Target, a DUF1508 domain-containing protein from Pseudoxanthomonas (possibly a single domain of it): MGVRTITDNGHSLTVQTVEKTDTLGATYWQGRAMFRVADARARVDVVTTARHATRESAEEAALALARRNGWGAS

Starting antibody Fv: VH: QVQLQHSGGGLEQPGGSLRISCAASGFTFNPNLSSWVRQAPGKGLQWVSTINLVVGITHYADSVRGRFTVSRDTSKNMVYLQMNSLRVEDTALYYCVKEHQLEFFWGQGTLVTVSS VL: DIQMTQSPATLSVSPGETVTLSCRASQSILNFVAWYRHKAGQAPMILVSGINSRASGAPARFSGSGYGTEFTLTITSLQSEDFAVYYCLQSLNPPFTFGQGTKVEVK

Co-folded model of the target and the binder:
Amino acid sequence: MGVRTITDNGHSLTVQTVEKTDTLGATYWQGRAMFRVADARARVDVVTTARHATRESAEEAALALARRNGWGAS
Amino acid sequence: QVQLQHSGGGLEQPGGSLRISCAASGFTFNPNLSSWVRQAPGKGLQWVSTINLVVGITHYADSVRGRFTVSRDTSKNMVYLQMNSLRVEDTALYYCVKEHQLEFFWGQGTLVTVSS
Amino acid sequence: DIQMTQSPATLSVSPGETVTLSCRASQSILNFVAWYRHKAGQAPMILVSGINSRASGAPARFSGSGYGTEFTLTITSLQSEDFAVYYCLQSLNPPFTFGQGTKVEVK
């Protein structure tokens, strides 16, 4: 599991990557992105549902998922 | 289970207005995005608008920007599409689409017909 | 705007065949792709999202592949309900865009 905190213009994002194994024994990566909305009353916590071949692609997708879910937009 | 209940469709004249709505129930999580997607007779699917249910940011297709407004009532799990300055080419079956983590949930659609 | 280009436009095949549908994005969309089957008179049915995540309720004969700009949907052993129009969608950045569709029809 990898954990990284990214800050952009005062907006903080936590990205986690985790290696998983499917039912056939093949390994893949998933990414998770977590951040708080501006008033701190809500937390966004989303997972890429894709099976990424590399940790780097899972991390990239988690960041994109966070941006699509409003990270940095307020 | 998950239900997306549509309302507000119907017939209107060019230049007229309609509001369509989508009530969500049966989710065990809070969807992050709500979109309107339409299909005109004999045509493919066309994305119309999206509202981010967490932060409230909206986006519109060029063909509807300035005429349509998407909005939400989070206390009622409702999303609305206010359609002003309607044109014949806005005639379509309008679907409410909810999305969470790249998983999509579609309503059955409501028909909007614009003709004189 | 990100354009999604599907090929072929029409595919004529027999029941039981295996087919592969293609979708290309004009720029990278990472894994932000989804595939839908649309039969006339019904709501579109999501089949696969992301690279290879089969949607709940989607038959096991549907599988996806690709990353970045090139994506495929594979349907093994076509059934009668699979003769329909298939769409790919990019959902990375608004405006979210659909491909123009691939019609799969009986030969």
């Amino acid at each position: 599991m990898g954990v990284r905190t990214i800050t952009d213009n005062g907006h903080s994002l936590t990205v986690q990557t985790v290696e998983k194994t499917d039912t056939l024994g093949a390994t893949y990566w998933q990414g998770r992105a977590m951040f708080r909305v501006a008033d701190a009353r809500a937390r966004v916590d989303v997972v890429t549902t894709a099976r990424h071949a590399t940790r780097e692609s899972a991390e990239e997708a988690a960041l994109a998922l966070a941006r699509r879910n409003g990270w940095g937009a307020s | 289970q998950v239900q997306l209940q549509h309302s507000g469709g119907g017939l209107e004249q060019p230049g007229g207005s309609l509001r369509i709505s989508c009530a969500a129930s049966g989710f065990t999580f809070n969807p992050n995005l709500s979109s309107w997607v339409r299909q005109a007779p004999g045509k493919g699917l066309q994305w119309v608008s999206t509202i981010n249910l967490v932060v409230g940011i909206t986006h519109y297709a060029d063909s509807v920007r300035g005429r349509f407004t998407v909005s939400r009532d989070t206390s009622k799990n409702m999303v609305y599409l206010q359609m002003n300055s309607l044109r014949v080419e806005d005639t379509a079956l309008y679907y409410c689409v909810k999305e969470h983590q790249l998983e999509f949930f579609w309503g059955q659609g409501t028909l909007v017909t614009v003709s004189s | 705007d990100i354009q999604m280009t599907q090929s072929p436009a029409t595919l004529s095949v027999s029941p039981g065949e295996t087919v592969t549908l293609s979708c290309r994005a004009s720029q990278s969309i990472l894994n932000f792709v989804a595939w839908y089957r649309h039969k006339a008179g019904q709501a579109p049915m999501i089949l696969v999202s992301g690279i290879n995540s089969r949607a709940s309720g989607a038959p096991a004969r549907f599988s996806g592949s690709g990353y970045g700009t090139e994506f495929t949907l594979t349907i093994t052993s076509l059934q009668s309900e699979d003769f329909a129009v298939y769409y790919c969608l990019q959902s990375l950045n608004p405006p979210f865009t659909f491909g123009q569709g691939t019609k799969v029809e009986v030969k």

The site spans a helical face from Ser57 to Asn69, strand residues Val37 and Val44 to Val47, and loops that include Thr49 to His52, Gly70 and Ala73. Antibody residues are marked VH or VL and numbered sequentially along each chain; unmarked residues belong to the target. All structures and effects on binding are computed rather than measured, so they may be mistaken.

Each trial modifies the parent sequence, the best design so far, and its substitutions are kept only where stated.

What does VH E99W do together with VL L30K/N52E? VH Glu99 forms a salt bridge with Arg68, VL Leu30 rests against Glu60, and VL Asn52 grazes Arg51.

Prediction: The combination ranks far worse, and no reliable pose emerges. Replacing the charge partner of Arg68 with a bulky ring is a plausible cause, but the substitutions cannot be separated.

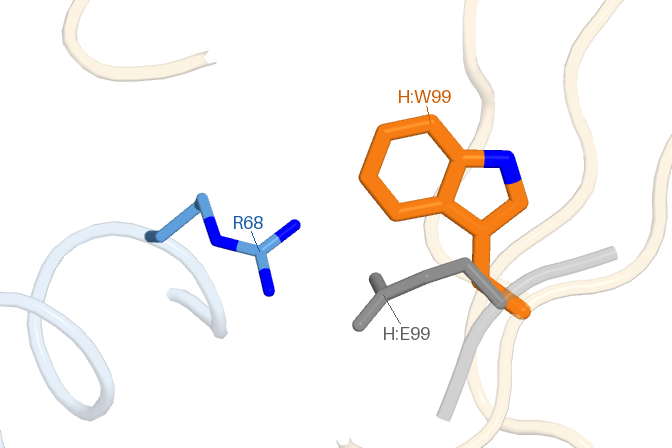
VH E99W laid onto the parent's pose near Arg68, with the old side chain gray, the new one orange and the target blue. These views use one predicted model apiece and draw its polar contacts as dashes; the text goes by what most predictions agree on, which may be fewer bonds.

How does VH Q101I fare? VH Gln101, in CDR-H3, lies against Val46 and hydrogen-bonds to the Val47 backbone.

Prediction: It is disfavored by the calculation, and its placement is uncertain. An isoleucine side chain cannot form hydrogen bonds, which suggests that this strand needs a polar partner.

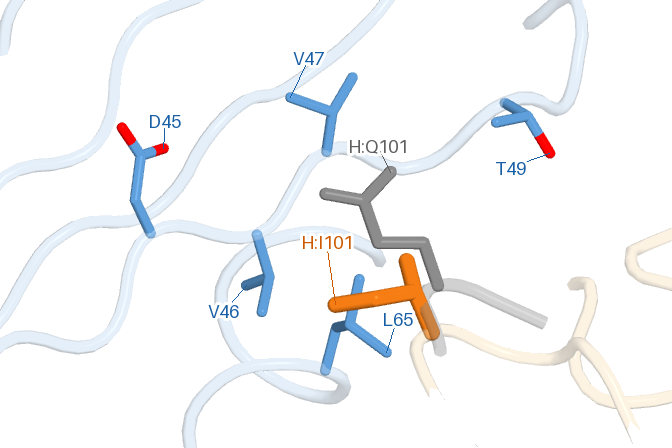
VH Q101I with Asp45, Val46 and Val47.

What follows from VH L102F, where the leucine only brushes Thr49 and Arg68?

Prediction: The ranking is about the same. The ring packs against Thr49 and Leu65, but VL contacts shift, and VL Ser53 loses its bond to the Thr49 backbone. Gains and losses may cancel.

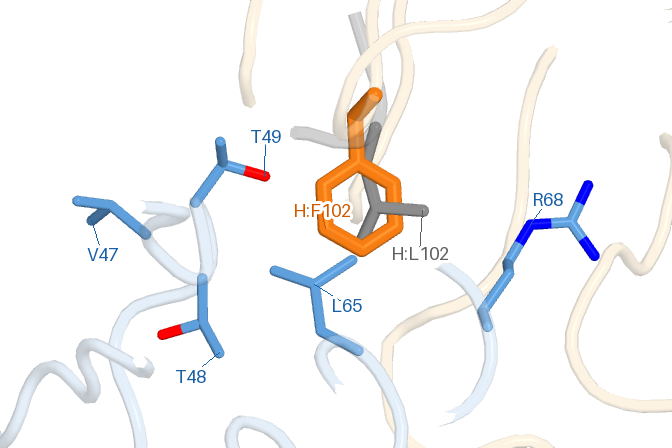
VH L102F with Thr49, Leu65 and Arg68.

Does VL L30I matter? This CDR-L1 leucine sits against Glu60.

Prediction: The substitution is predicted to be tolerated. Isoleucine reaches Ala61 as well as Glu60, while VL Phe32 lets go of Ala61, so packing seems merely to be redistributed.

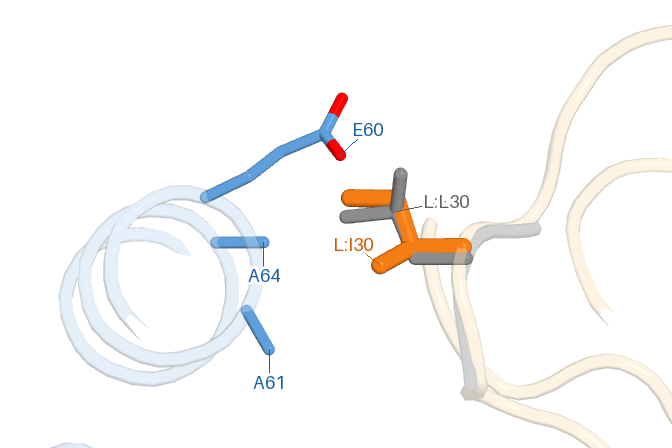
VL L30I with Glu60, Ala61 and Ala64.

What is the effect of VH H100R, at a CDR-H3 histidine that scarcely reaches Val46?

Prediction: It ranks better and enters the parent sequence. Arginine hydrogen-bonds to the Asp45 backbone, its length probably bringing a donor within reach of the strand. Elsewhere, VL Ser91 adds a bond to Arg68 and VL Tyr67 meets His52, while VL Phe32 leaves Ala61.

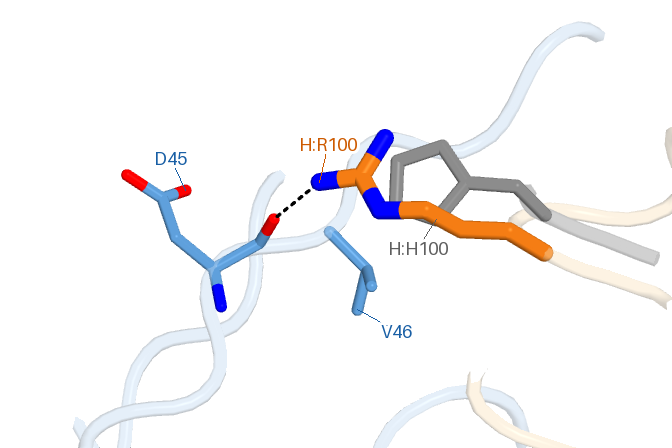
VH H100R with Asp45 and Val46.

What if VH Q101N shortens the neighboring amide side chain? The glutamine now touches Val46 and Val47 and bonds to the Val47 backbone.

Prediction: Predicted binding is weaker. Asparagine keeps the Val47 bond and adds one from its own backbone to Thr49, but Val46 packing and the VH Arg100 bond to Asp45 disappear. In this parent, the shorter side chain may shift the loop.

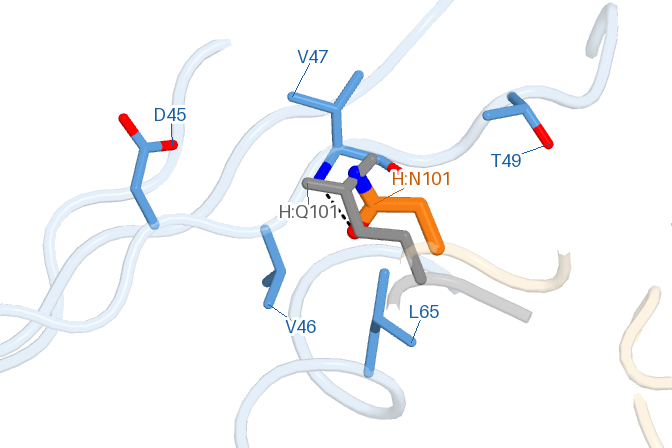
VH Q101N with Asp45, Val46, Val47 and Thr49.

How does the complex respond to VL I51R? The CDR-L2 isoleucine makes only glancing contact with Ala50.

Prediction: The substitution is predicted to be severely damaging, and the antibody cannot be placed with confidence. A long cationic side chain may crowd this target loop or be repelled by nearby Arg51.

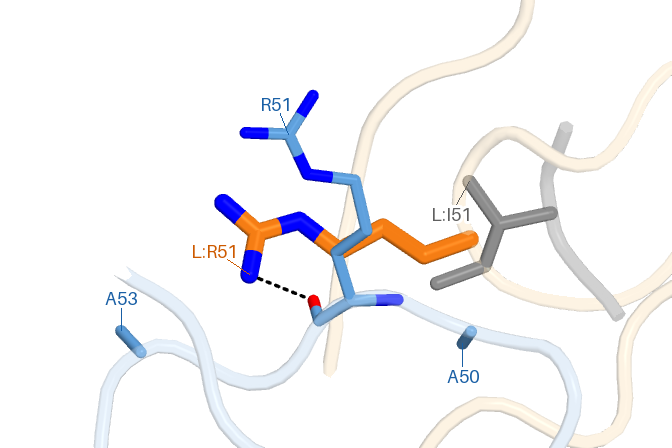
VL I51R with Ala50, Arg51 and Ala53.

What comes of VH V54I/Q101N with VL L30I? VH Val54 touches Val44, VH Gln101 engages Val46 and Val47, and VL Leu30 meets Glu60.

Prediction: This trial ranks worse. Both isoleucines preserve their positions' packing, but VH Asn101 hardly reaches the strand, and VH Arg100 again loses Asp45. VH Q101N is the likeliest cause, given its result alone, though the others may contribute.

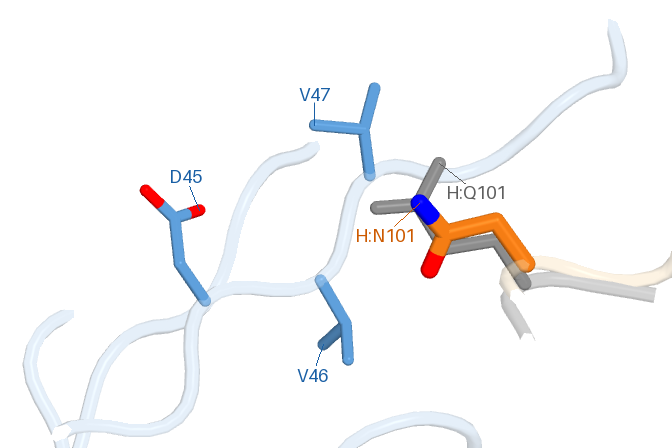
VH Q101N with Asp45, Val46 and Val47.

How does VL L30I alone behave with VH Arg100 present? The leucine still rests on Glu60.

Prediction: Predicted binding is essentially unchanged. Isoleucine again adds Ala61, and framework residue VL Tyr67 trades His52 packing for a bond to Glu60. Either aliphatic shape appears to suit this spot.

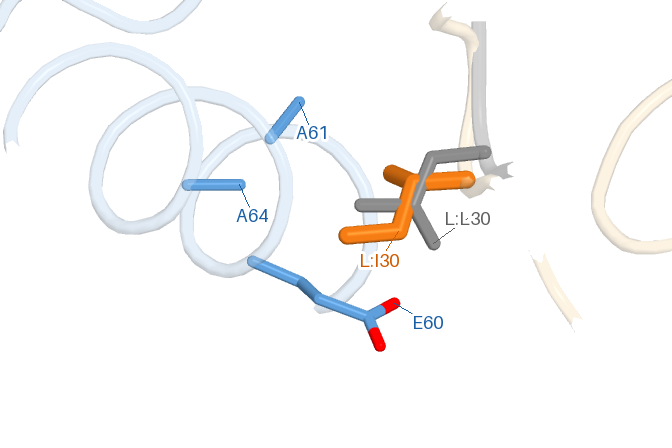
VL L30I beside Glu60, Ala61 and Ala64.

What happens when VH L33Y joins VL F32Y/S53K? VH Leu33 contacts Arg68, VL Phe32 covers Ala64, Leu65 and Arg68, and VL Ser53 hydrogen-bonds to Thr49.

Prediction: The calculation strongly disfavors the set and yields no trustworthy pose. Crowding near Arg68, a hydroxyl on a nonpolar patch or loss of the serine's bonding could each be responsible.

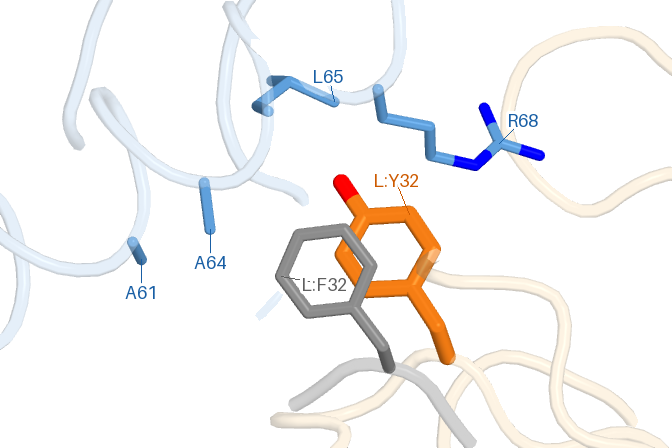
VL F32Y with Ala61, Ala64, Leu65 and Arg68.

What does VL N31I change, given that the asparagine lies against Ala50?

Prediction: It ranks about level with the parent sequence. Isoleucine touches Thr48, Ala50, His52 and Ala61, while VL Tyr67 leaves His52 and VL Ser91 loses its side-chain bond to Arg68. Broader packing at one position need not improve the whole interface.

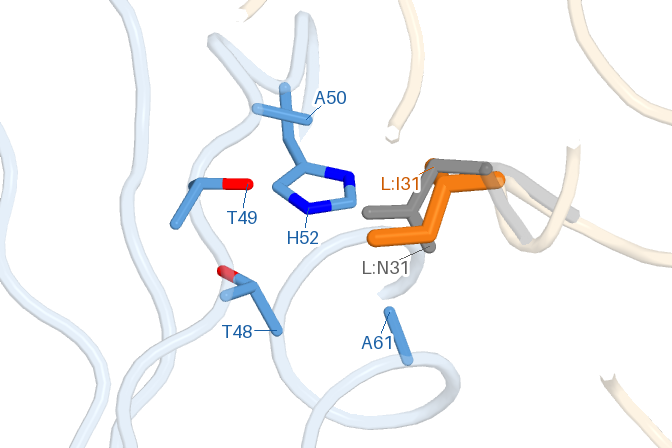
VL N31I with Thr48, Ala50, His52 and Ala61.

Where does VH N32I/V55T/Q101N rank? VH Asn32 touches and hydrogen-bonds to Asn69, VH Val55 meets Gly70, and VH Gln101 holds Val46 and Val47.

Prediction: The set is predicted to be advantageous, and all three substitutions join the parent sequence. VH Ile32 packs against Asn69 without the bond, and VH Thr55 contacts Val37. VH Asn101 retains the glutamine's contacts, this time without displacing VH Arg100 from Asp45. Since VH Q101N alone ranks worse, its companions may compensate or seat the antibody differently, but neither can be credited individually.

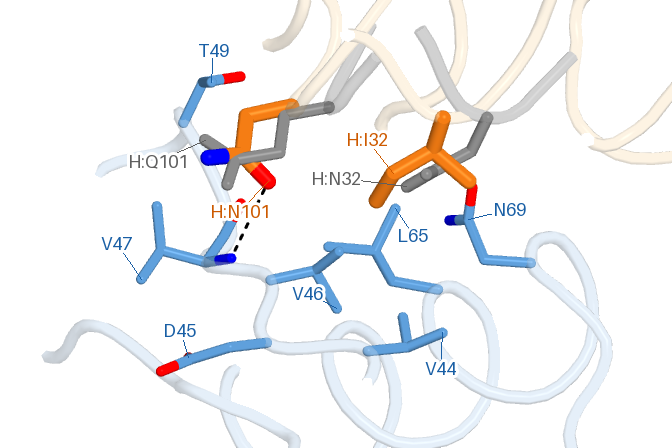
VH N32I/Q101N with Val46, Val47 and Asn69.

What about VH V54T, at the CDR-H2 valine that sits against Val44?

Prediction: It is predicted to destabilize the complex. Threonine still touches Val44, so the contacts do not explain the result. Placing a hydroxyl against a nonpolar side chain may carry a cost.

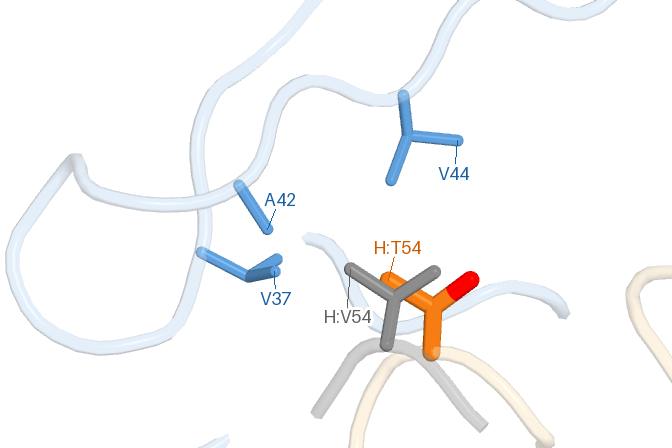
VH V54T with Val37, Ala42 and Val44.

How does VL S91Y compare? This CDR-L3 serine bonds to Arg68 through both backbone and side chain.

Prediction: Predicted binding is much weaker. Tyrosine keeps the backbone bond and lies against Arg68, but VH Asn101 loses its packing with Val46 and Val47, and VL Asn31 leaves Ala50. The large ring probably pushes the partners out of alignment.

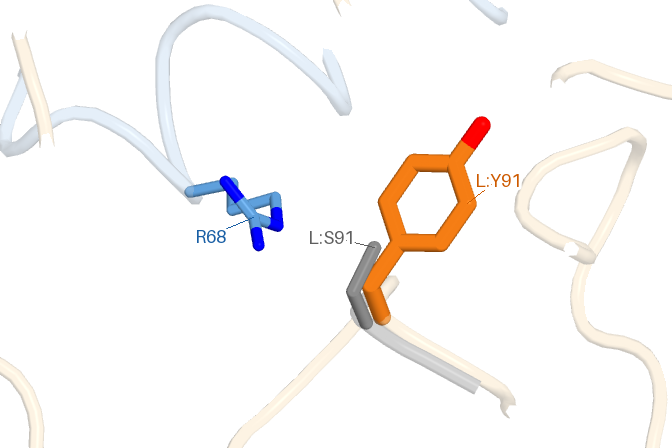
VL S91Y with Arg68.

What results from VH E99D, which shortens the acid paired with Arg68?

Prediction: The change is predicted to be tolerated, with no clear gain. The salt bridge persists and VH Leu102 now packs against Arg68, though the VL Ser91 side-chain bond goes. Charge seems to matter more here than length.

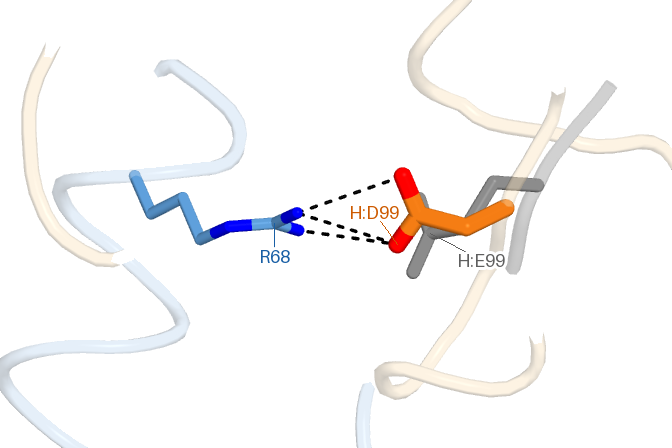
VH E99D with Arg68.

What does VL I51A do? In the current parent sequence, the isoleucine rests against Ala50.

Prediction: It is favored by the calculation and carried into the parent sequence. Alanine itself has no steady contact, but VL Asn31 moves from Ala50 to bond with His52, and the VH Asn101 backbone bonds to Thr49. VH Val54 packing and the VL Ser91 side-chain bond are lost. Less bulk may let neighboring residues settle against the target loop, which would also fit the poor result with arginine.

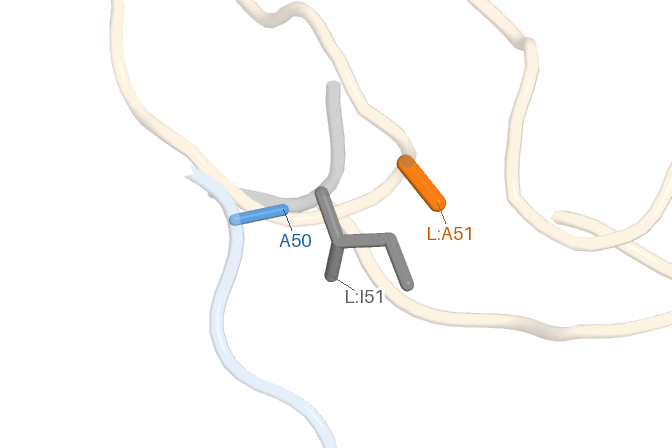
VL I51A with Ala50.

How do VH I57R/E99D and VL N31D act together? VH Ile57 skims Ala73, VH Glu99 pairs with Arg68, and VL Asn31 touches and hydrogen-bonds to His52.

Prediction: The variant ranks worse. The salt bridge survives and other VH contacts form at Arg68 and Asn69, but VH Arg57 only grazes the target and VL Asp31 loses the His52 bond. Because VH E99D is tolerated alone in an earlier parent, suspicion falls on the other two substitutions.

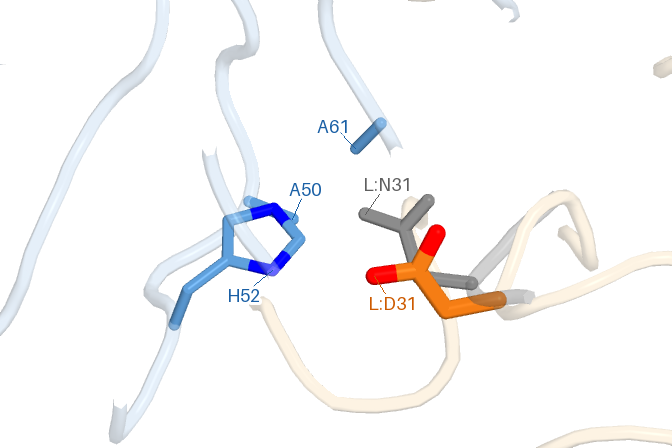
VL N31D with Ala50, His52 and Ala61.

The best design overall carries VH N32I/V55T/H100R/Q101N and VL I51A. It ranks far better than the start, and its interface is predicted with confidence.

Final sequence: VH: QVQLQHSGGGLEQPGGSLRISCAASGFTFNPILSSWVRQAPGKGLQWVSTINLVTGITHYADSVRGRFTVSRDTSKNMVYLQMNSLRVEDTALYYCVKERNLEFFWGQGTLVTVSS VL: DIQMTQSPATLSVSPGETVTLSCRASQSILNFVAWYRHKAGQAPMILVSGANSRASGAPARFSGSGYGTEFTLTITSLQSEDFAVYYCLQSLNPPFTFGQGTKVEVK

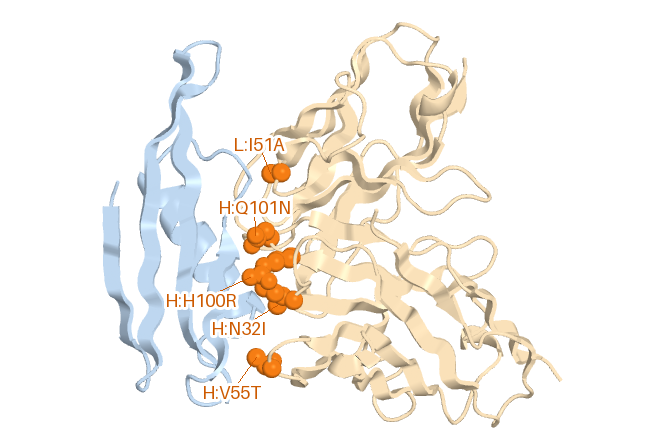
The final complex, with the target pale blue, the antibody pale orange and side chains that differ from the start as orange spheres.

What does this target want from a binder?

On the helix, the predictions favor an acid at VH 99 to pair with Arg68, and either glutamate or aspartate serves. Small VL Ser91 bonds to the same arginine through its backbone, VL Phe32 covers Ala64, Leu65 and Arg68, and leucine or isoleucine at VL 30 meets Glu60. VH Ile32 and VH Asn52 engage Asn69.

Along the strand, they favor side chains that hydrogen-bond to the target backbone: arginine at VH 100 and an amide at VH 101. Asparagine there comes out ahead only alongside VH Ile32 and VH Thr55. Near the Thr49 to His52 loop, they favor a small residue at VL 51, with asparagine at VL 31 bonding to His52.

The calculations argue against a large ring at VL 91, arginine at VL 51, isoleucine at VH 101 and threonine at VH 54. Tryptophan at VH 99, tyrosine at VL 32 and aspartate at VL 31 also warrant caution, although each appears only within a disfavored combination.